Designing a minibinder against a GreA/GreB domain protein

The target was a Paenibacillaceae protein containing a transcription elongation factor GreA/GreB C-terminal domain. Its site spanned strands, loops and short helical stretches, mixing hydrophobic patches with charged side chains.

Target sequence: MRSTMNRSSQWVTEKQAMLEQLMALEDIRSKQIEQYVLQHTIEHKRLEQLLDQYIKHIQALLAMNEPPREQLVLLNHEIEIEYVEDGFIDKLCIVLPHEIDPESGKISLLSPVGQQLLLAPLHGELDLETPAGLARIKIITISRAAA

Starting binder, 83 residues: MRFRRRELTEEEREFYEIGRRILEILIEKGVKNPRRYALALFDLPVEEAVEEVDLTPEEVKLFKKYFAMQYKTYRLLEEELKR

Structure prediction before any mutation:
């Protein structure tokens, strides 16, 4: 049976998760960034810019009493993407680096795919780098990750 | 919105050809959602990634080649997005 929370309760829960994520993100930015630069295909400046942009966005959300009307892909949101060319739908979740899990589709925010999807709007279309090439995808749902 | 506007180079075509072969290998190994599995798998350090799946030595070589090429391909995409 699916639980139905009102928007205010759900928003408080989401803000609590965001606060925990901010601590982890700041730790990455201040203490671990060089290690992540060496492990990923991202320049030091770009990684700092990505983390700064996301942190600032989350801080702005934390200051809001109501959730924003526009839904964007955030950390730990379960998203469904549709591959436009064949209609196939994948469920993905953008996570912190230590939470990567191929079986459940958990992809790091620091990966090229995670970077492209993070902060993308609900119903947005974009070209996603996949193993088989660029694929046109549409973000069809965004929801709080179940676990 | 990120968008590629140019034709693929020969190196990029080879990269995606290997990527498609890797997806086939994942299917042969019983992976049910190979596209999303691969996206997360390629996010790991290569030494960890090749241990996630029971790969033959030849398959390990292919995966390592893909990971080495991945760096080059993503740098080209980043340059395209700077415009």

The binder's second helix initially made most of the contacts, flanked by its first and fourth helices. Every structure and binding outcome here was computed, with nothing measured at the bench. Each mutant was compared with the baseline, the best design up to that point, and its swaps were carried forward only if it improved on that design.

1. The first mutant had lysine in place of Arg36, methionine in place of Ala40 and leucine in place of Tyr74. Arg36 had hydrogen-bonded to the target backbone at Lys91 and Glu103, Ala40 had touched target Pro102, and Tyr74 had rested against target Thr41 and Pro112. The modelled interaction got much weaker. The binder could not be placed reliably, and no single swap could be blamed.

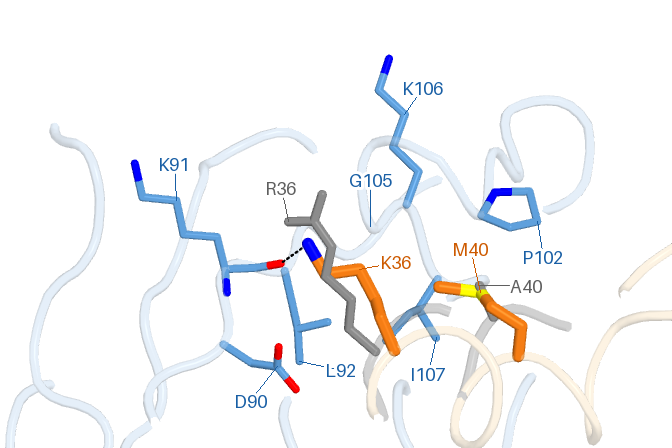
Lysine in place of Arg36 and methionine in place of Ala40 near target Asp90, Leu92 and Pro102, with old side chains gray, new ones orange and target residues blue. Here and below, any dashes link polar atoms that lie close in one sampled model; the text follows the consensus of the predictions, so the two can differ.

2. Next came lysine in place of Arg35 and alanine in place of Leu41, both in the second helix. Arg35 had lain against target Tyr83 and formed a salt bridge with target Asp86, while Leu41 had touched target Pro102. The calculation strongly disfavored the pair. No dependable complex emerged, so preserving the charge was evidently not enough, though either swap could have been responsible.

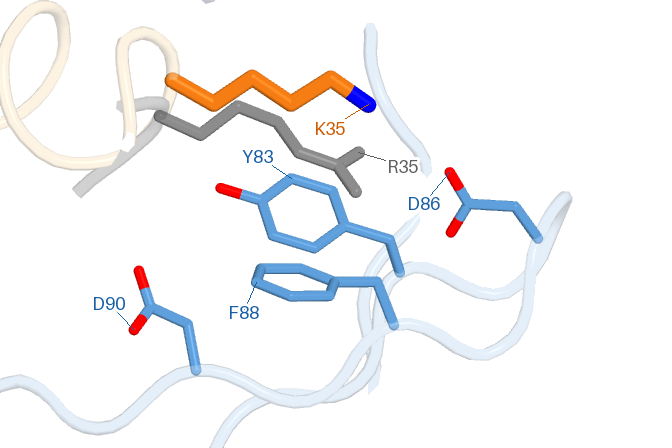
Lysine in place of Arg35 beside target Tyr83, Asp86 and Phe88.

3. This mutant combined serine in place of Tyr37, asparagine in place of Asp43 and isoleucine in place of Thr73. On the target, Tyr37 had met Pro102 and Glu103, Asp43 had hydrogen-bonded to the Ser108 backbone, and Thr73 had grazed Glu129. The modelled interaction became far weaker, with no trustworthy placement. Asparagine may have been a poorer backbone partner than charged aspartate, but that swap was never isolated.

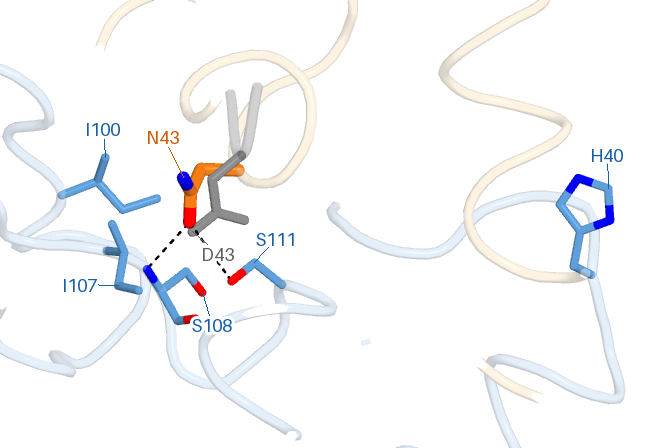
Asparagine in place of Asp43 near target Ile100, Ser108 and Ser111.

4. Glutamate in place of Leu81 changed a fourth-helix position that had no persistent contact with the target. The calculation disfavored it. The glutamate found no partner either, while binder Leu23 and Phe42 left target Pro131 and Phe42 settled on target Ser111 and Pro112. An indirect effect was possible, but the local contacts offered no explanation.

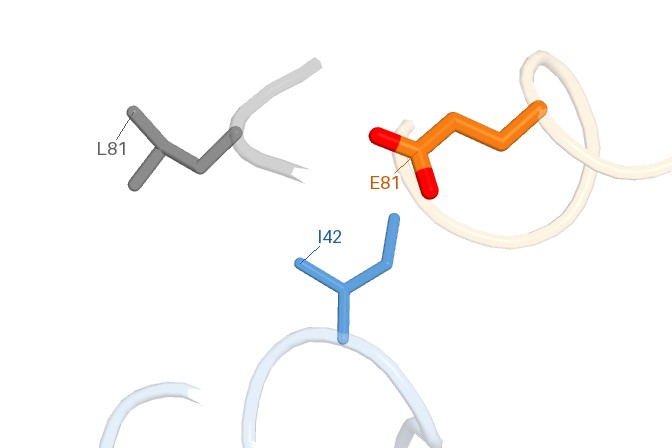
Glutamate in place of Leu81 with target Ile42, the old binder overlaid on the new pose.

5. Glutamate in place of Leu81 returned, joined by arginine in place of Asn33 and glutamate in place of Tyr71. Asn33, in a loop, had brushed target Phe88 and Asp90, and Tyr71 had leaned on target Thr41. The modelled interaction got stronger, and all three swaps entered the baseline. Arg33 formed a salt bridge with target Asp90 and hydrogen-bonded to the backbone of target Ile89, whereas neither glutamate held a contact. The long, positive arginine was thus a plausible contributor, although it was not tested alone.

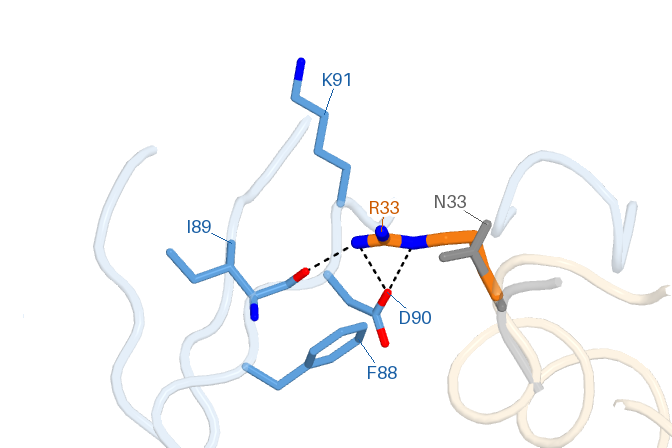
Arginine in place of Asn33 beside target Phe88, Ile89 and Asp90.

6. Leucine in place of Ala38 enlarged a second-helix residue that had only just reached target Pro131. This mutant was favored by the calculation and became the baseline. Leu38 sat against the proline ring, probably burying more nonpolar surface than a methyl group could. Nearby, binder Phe42 traded target Pro131 for Leu110, and the backbone of binder Arg36 gained a hydrogen bond to target Asp90.

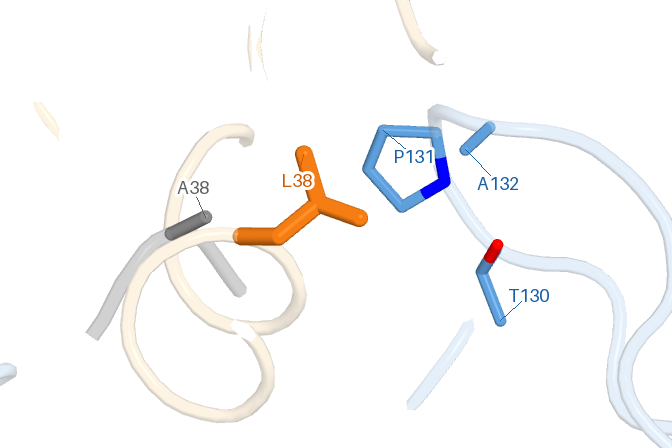
Leucine in place of Ala38 near target Thr130, Pro131 and Ala132.

7. Lysine in place of Arg35 was now tried alone. The arginine had contacted target Tyr83 and Phe88 while pairing with target Asp86. The modelled interaction got weaker. Lysine kept the salt bridge and the Tyr83 contact but missed Phe88, suggesting that arginine's broad, flat guanidinium group suited this aromatic patch better than a small amine.

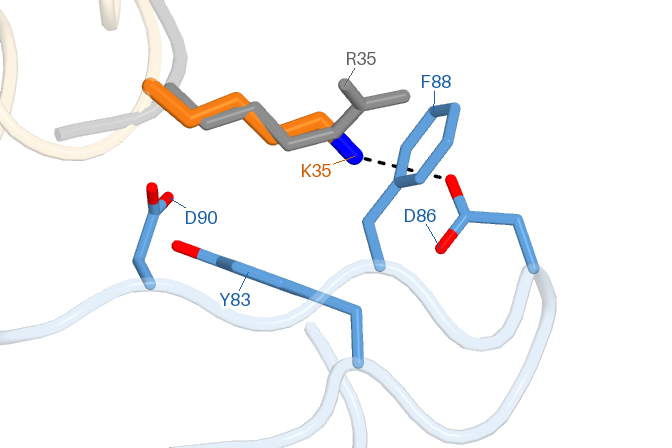
Lysine in place of Arg35 among target Tyr83, Asp86, Phe88 and Asp90.

8. Phenylalanine in place of Tyr16 came with serine in place of Arg36. Tyr16, in the first helix, had hydrogen-bonded to target Glu129 and covered the adjoining loop. Arg36 had stretched across target Asp90, Leu92, Ser104 and Gly105, bonding to the target backbone. The pair was heavily disfavored by the calculation. Phe16 retained target Ala132 and Gly133, but Ser36 kept only its main-chain bond to Asp90. Serine was probably too short to replace the arginine's network, though both swaps removed contacts.

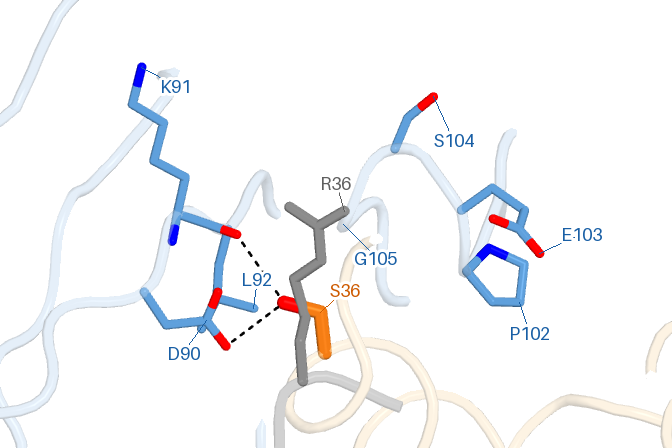
Serine in place of Arg36 near target Asp90, Lys91, Leu92 and Glu103.

9. Leucine in place of Tyr74 was tested singly, at a fourth-helix position that had rested on target Pro112. A much weaker modelled interaction resulted. Leu74 lost the proline and merely skimmed target His40 and Thr41. Aromatic rings stack well against proline, and the shorter, branched leucine likely lacked the necessary reach and flat face.

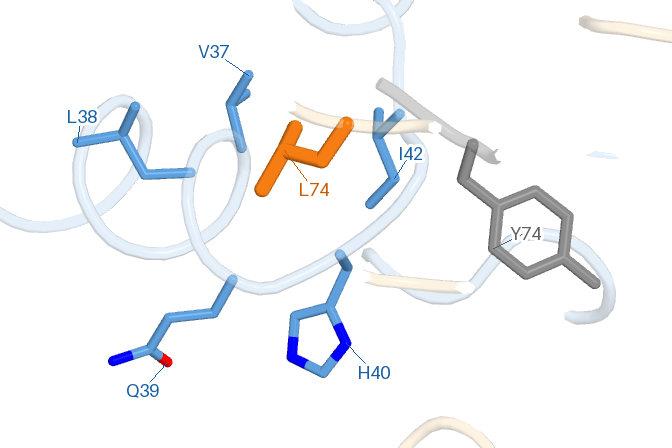
Leucine in place of Tyr74 near target Gln39, His40 and Ile42, the old binder overlaid on the new pose.

10. Methionine in place of Leu39 altered a second-helix residue nestled among target Leu92, Val113 and Thr130. The modelled interaction was essentially unchanged, so the baseline kept leucine. On the target, methionine held Val113 and Thr130 and exchanged Leu92 for Tyr83. The patch apparently accepted either of these similarly sized hydrophobic side chains.

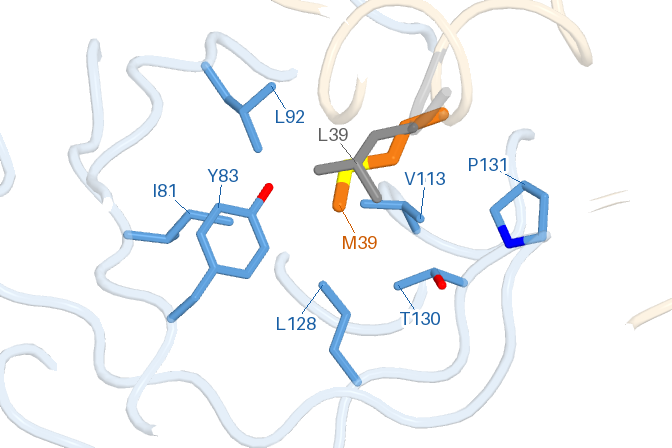
Methionine in place of Leu39 among target Tyr83, Leu92, Val113 and Thr130.

11. Valine went in place of Tyr66, a fourth-helix residue that had touched target Pro131 and hydrogen-bonded to its backbone. The calculation disfavored this swap. Valine made no lasting contact, presumably because it could not span the gap. Binder Phe15 and Phe42 picked up the proline, but Phe42 gave up target Leu110, Ser111 and Pro112.

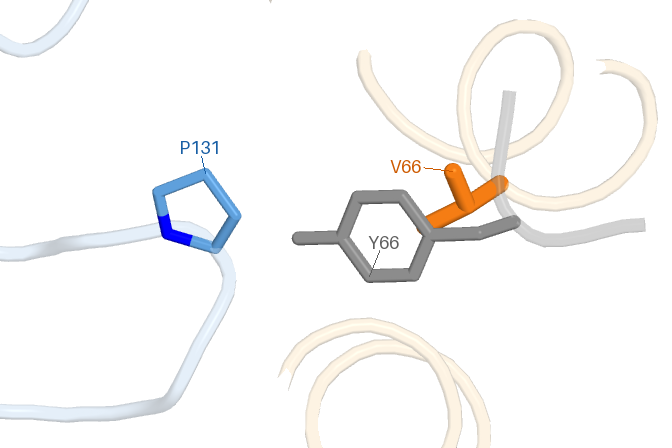
Valine in place of Tyr66, shown with target Pro131.

12. This mutant carried valine in place of Gly19 and lysine in place of Leu44. Gly19, in the first helix, had lightly touched target Pro131 and Ala132, while Leu44, in a loop, had covered target Pro102. The modelled interaction got far weaker. Val19 pressed against both target residues, Lys44 scarcely met Pro102, and the binder shifted, losing the bond from its Tyr16 to target Glu129. Added bulk may have displaced the helix, or the lost hydrophobic contact may have mattered more.

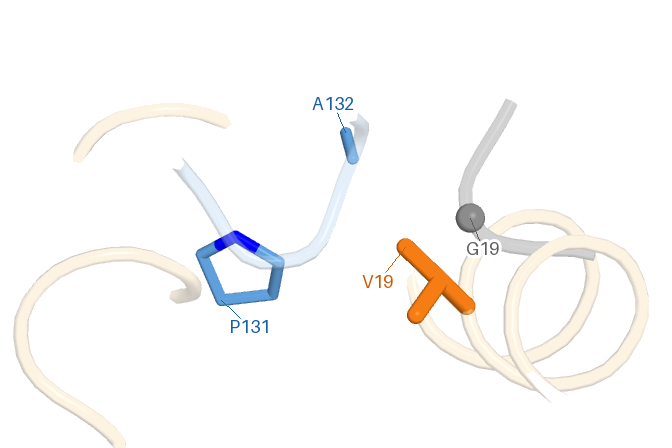
Valine in place of Gly19 beside target Pro131 and Ala132.

13. Three swaps came together: leucine in place of Arg36, phenylalanine in place of Tyr74 and arginine in place of Lys82. On the target, Arg36 had bonded to Asp90, Lys91 and Glu103, Tyr74 had contacted Pro112, and Lys82 had grazed Gln49. The calculation strongly disfavored the combination. Phe74 kept the proline and Arg82 had no stable partner, while Leu36 touched target Leu92 and Gly105 without any hydrogen bonds. Losing those bonds was the likeliest cause, though an unproven one.

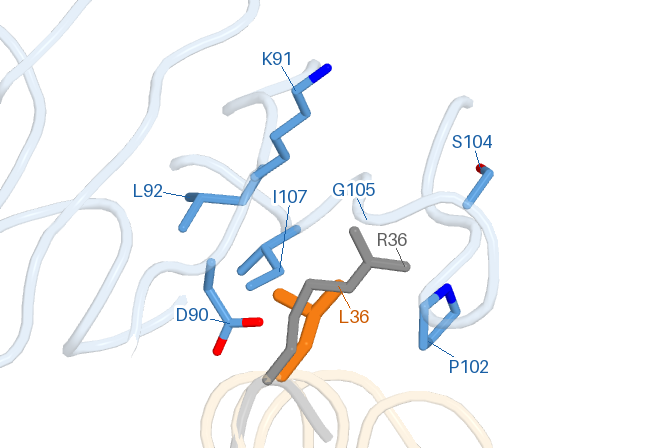
Leucine in place of Arg36 near target Asp90, Lys91, Leu92 and Gly105.

14. Phenylalanine in place of Arg35 put a neutral ring where arginine had engaged target Tyr83, Phe88 and Asp86. The modelled interaction weakened. Phe35 lay against target Tyr83 and Thr130, without the salt bridge or the Phe88 contact. Taken with the lysine result, this suggested that the position benefited from having both charge and a long, flat-ended side chain.

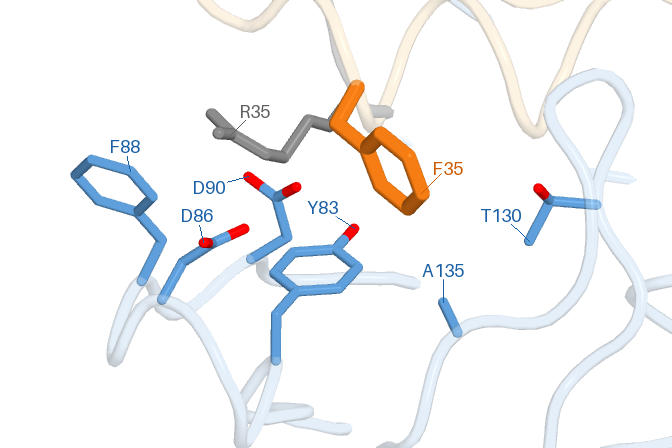
Phenylalanine in place of Arg35 among target Tyr83, Asp86, Phe88 and Thr130.

15. Tyrosine in place of Arg35 was paired with lysine in place of Leu38. Arg35 had occupied the same aromatic and acidic patch, and Leu38 had covered target Pro131. This mutant was sharply disfavored by the calculation, and its placement was too uncertain to read contacts from. Removing a salt bridge and setting a charge beside a nonpolar ring could both have contributed.

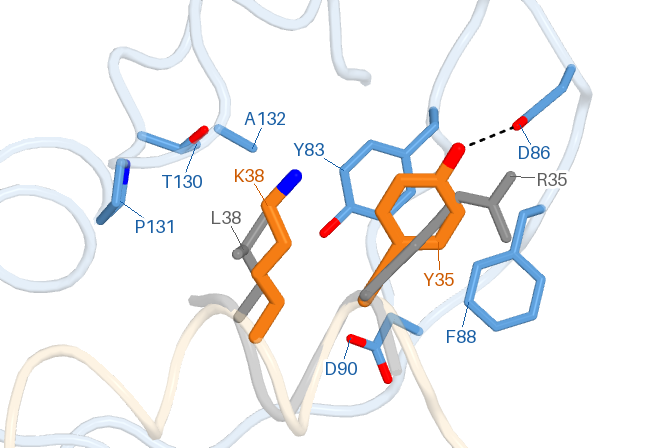
Tyrosine in place of Arg35 and lysine in place of Leu38 near target Tyr83, Asp86 and Pro131.

16. Phenylalanine went in place of both Tyr16 and Tyr37. Tyr16 had hydrogen-bonded to target Glu129 and lain along target Pro131, Ala132 and Gly133, while Tyr37 by now had no consistent contact. The modelled interaction got stronger, and both swaps joined the baseline. Phe16 kept the packing without the hydrogen bond, and Phe37 remained unengaged. Elsewhere, binder Phe3 gained contacts with target Pro112 and Gln116 and a main-chain bond to target Arg46. These may have helped, since contacts at the swapped positions did not explain the gain.

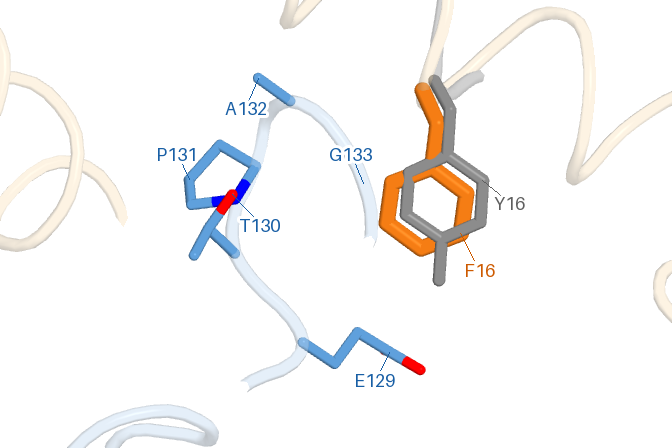
Phenylalanine in place of Tyr16 beside target Glu129, Pro131, Ala132 and Gly133.

17. This mutant had alanine in place of Leu38, tyrosine in place of Phe42 and aspartate in place of Glu81. On the target, Leu38 had covered Pro131, Phe42 had met Ser111 and Pro112, and Glu81 had come to pair with Arg46. The calculation disfavored the set. Tyr42 added a hydrogen bond to target Thr41 and contact with target Leu110, but Ala38 hardly reached the proline and Asp81 lost the salt bridge. Shortening two side chains probably outweighed whatever the tyrosine offered.

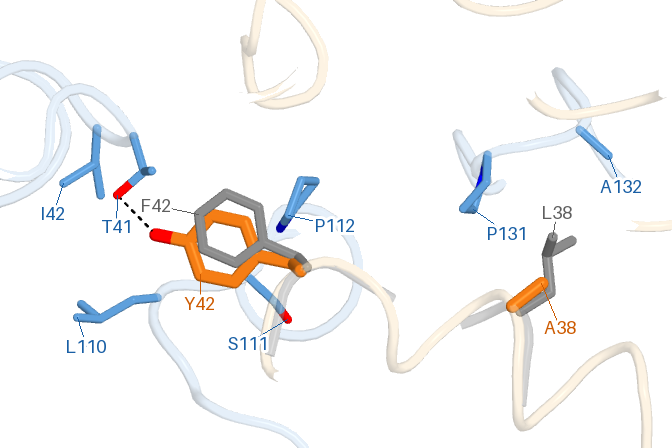
Tyrosine in place of Phe42 and alanine in place of Leu38 near target Thr41, Pro112 and Pro131.

The best design overall was mutant 16, whose modelled interaction was far stronger than the starting binder's and whose interface was confidently predicted. It carried phenylalanine in place of Tyr16 and Tyr37, arginine in place of Asn33, leucine in place of Ala38, and glutamate in place of Tyr71 and Leu81.

Final sequence: MRFRRRELTEEEREFFEIGRRILEILIEKGVKRPRRFLLALFDLPVEEAVEEVDLTPEEVKLFKKYFAMQEKTYRLLEEEEKR

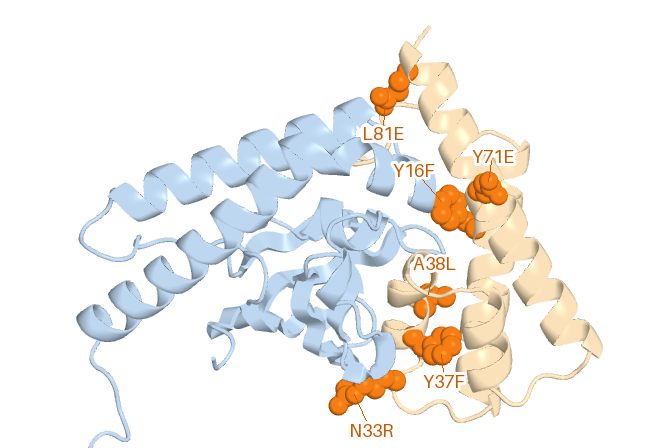
The whole final complex, with the target pale blue, the binder pale orange and side chains that differ from the start as orange spheres.

The predictions favored an interface centered on the binder's second helix. Arginine suited binder position 35, facing target Tyr83, Asp86 and Phe88. It also appeared to suit position 36, where it bonded to the target backbone, although every replacement there came with other swaps. Position 39 accepted leucine or methionine, and binder Asp43 retained its bond to the backbone of target Ser108.

Around that core, the calculation preferred nonpolar or aromatic cover for the target's prolines: binder Phe16, Leu38 and Tyr66 on Pro131, binder Phe42 and Tyr74 on Pro112, and binder Ala40 and Leu44 on Pro102. Single swaps supported this at positions 38, 66 and 74. Evidence for the outlying charges was less firm, since binder Arg33 was not among the final contacts and binder Glu81, which ended up paired with target Arg46, was disfavored when introduced alone.

The predictions argued against replacing the binder's arginines at 35 and 36 or exchanging its tyrosines at 66 and 74 for smaller aliphatic residues. More tentatively, they also argued against bulk at binder position 19 and lysine at 38 or 44, where it would face a target proline.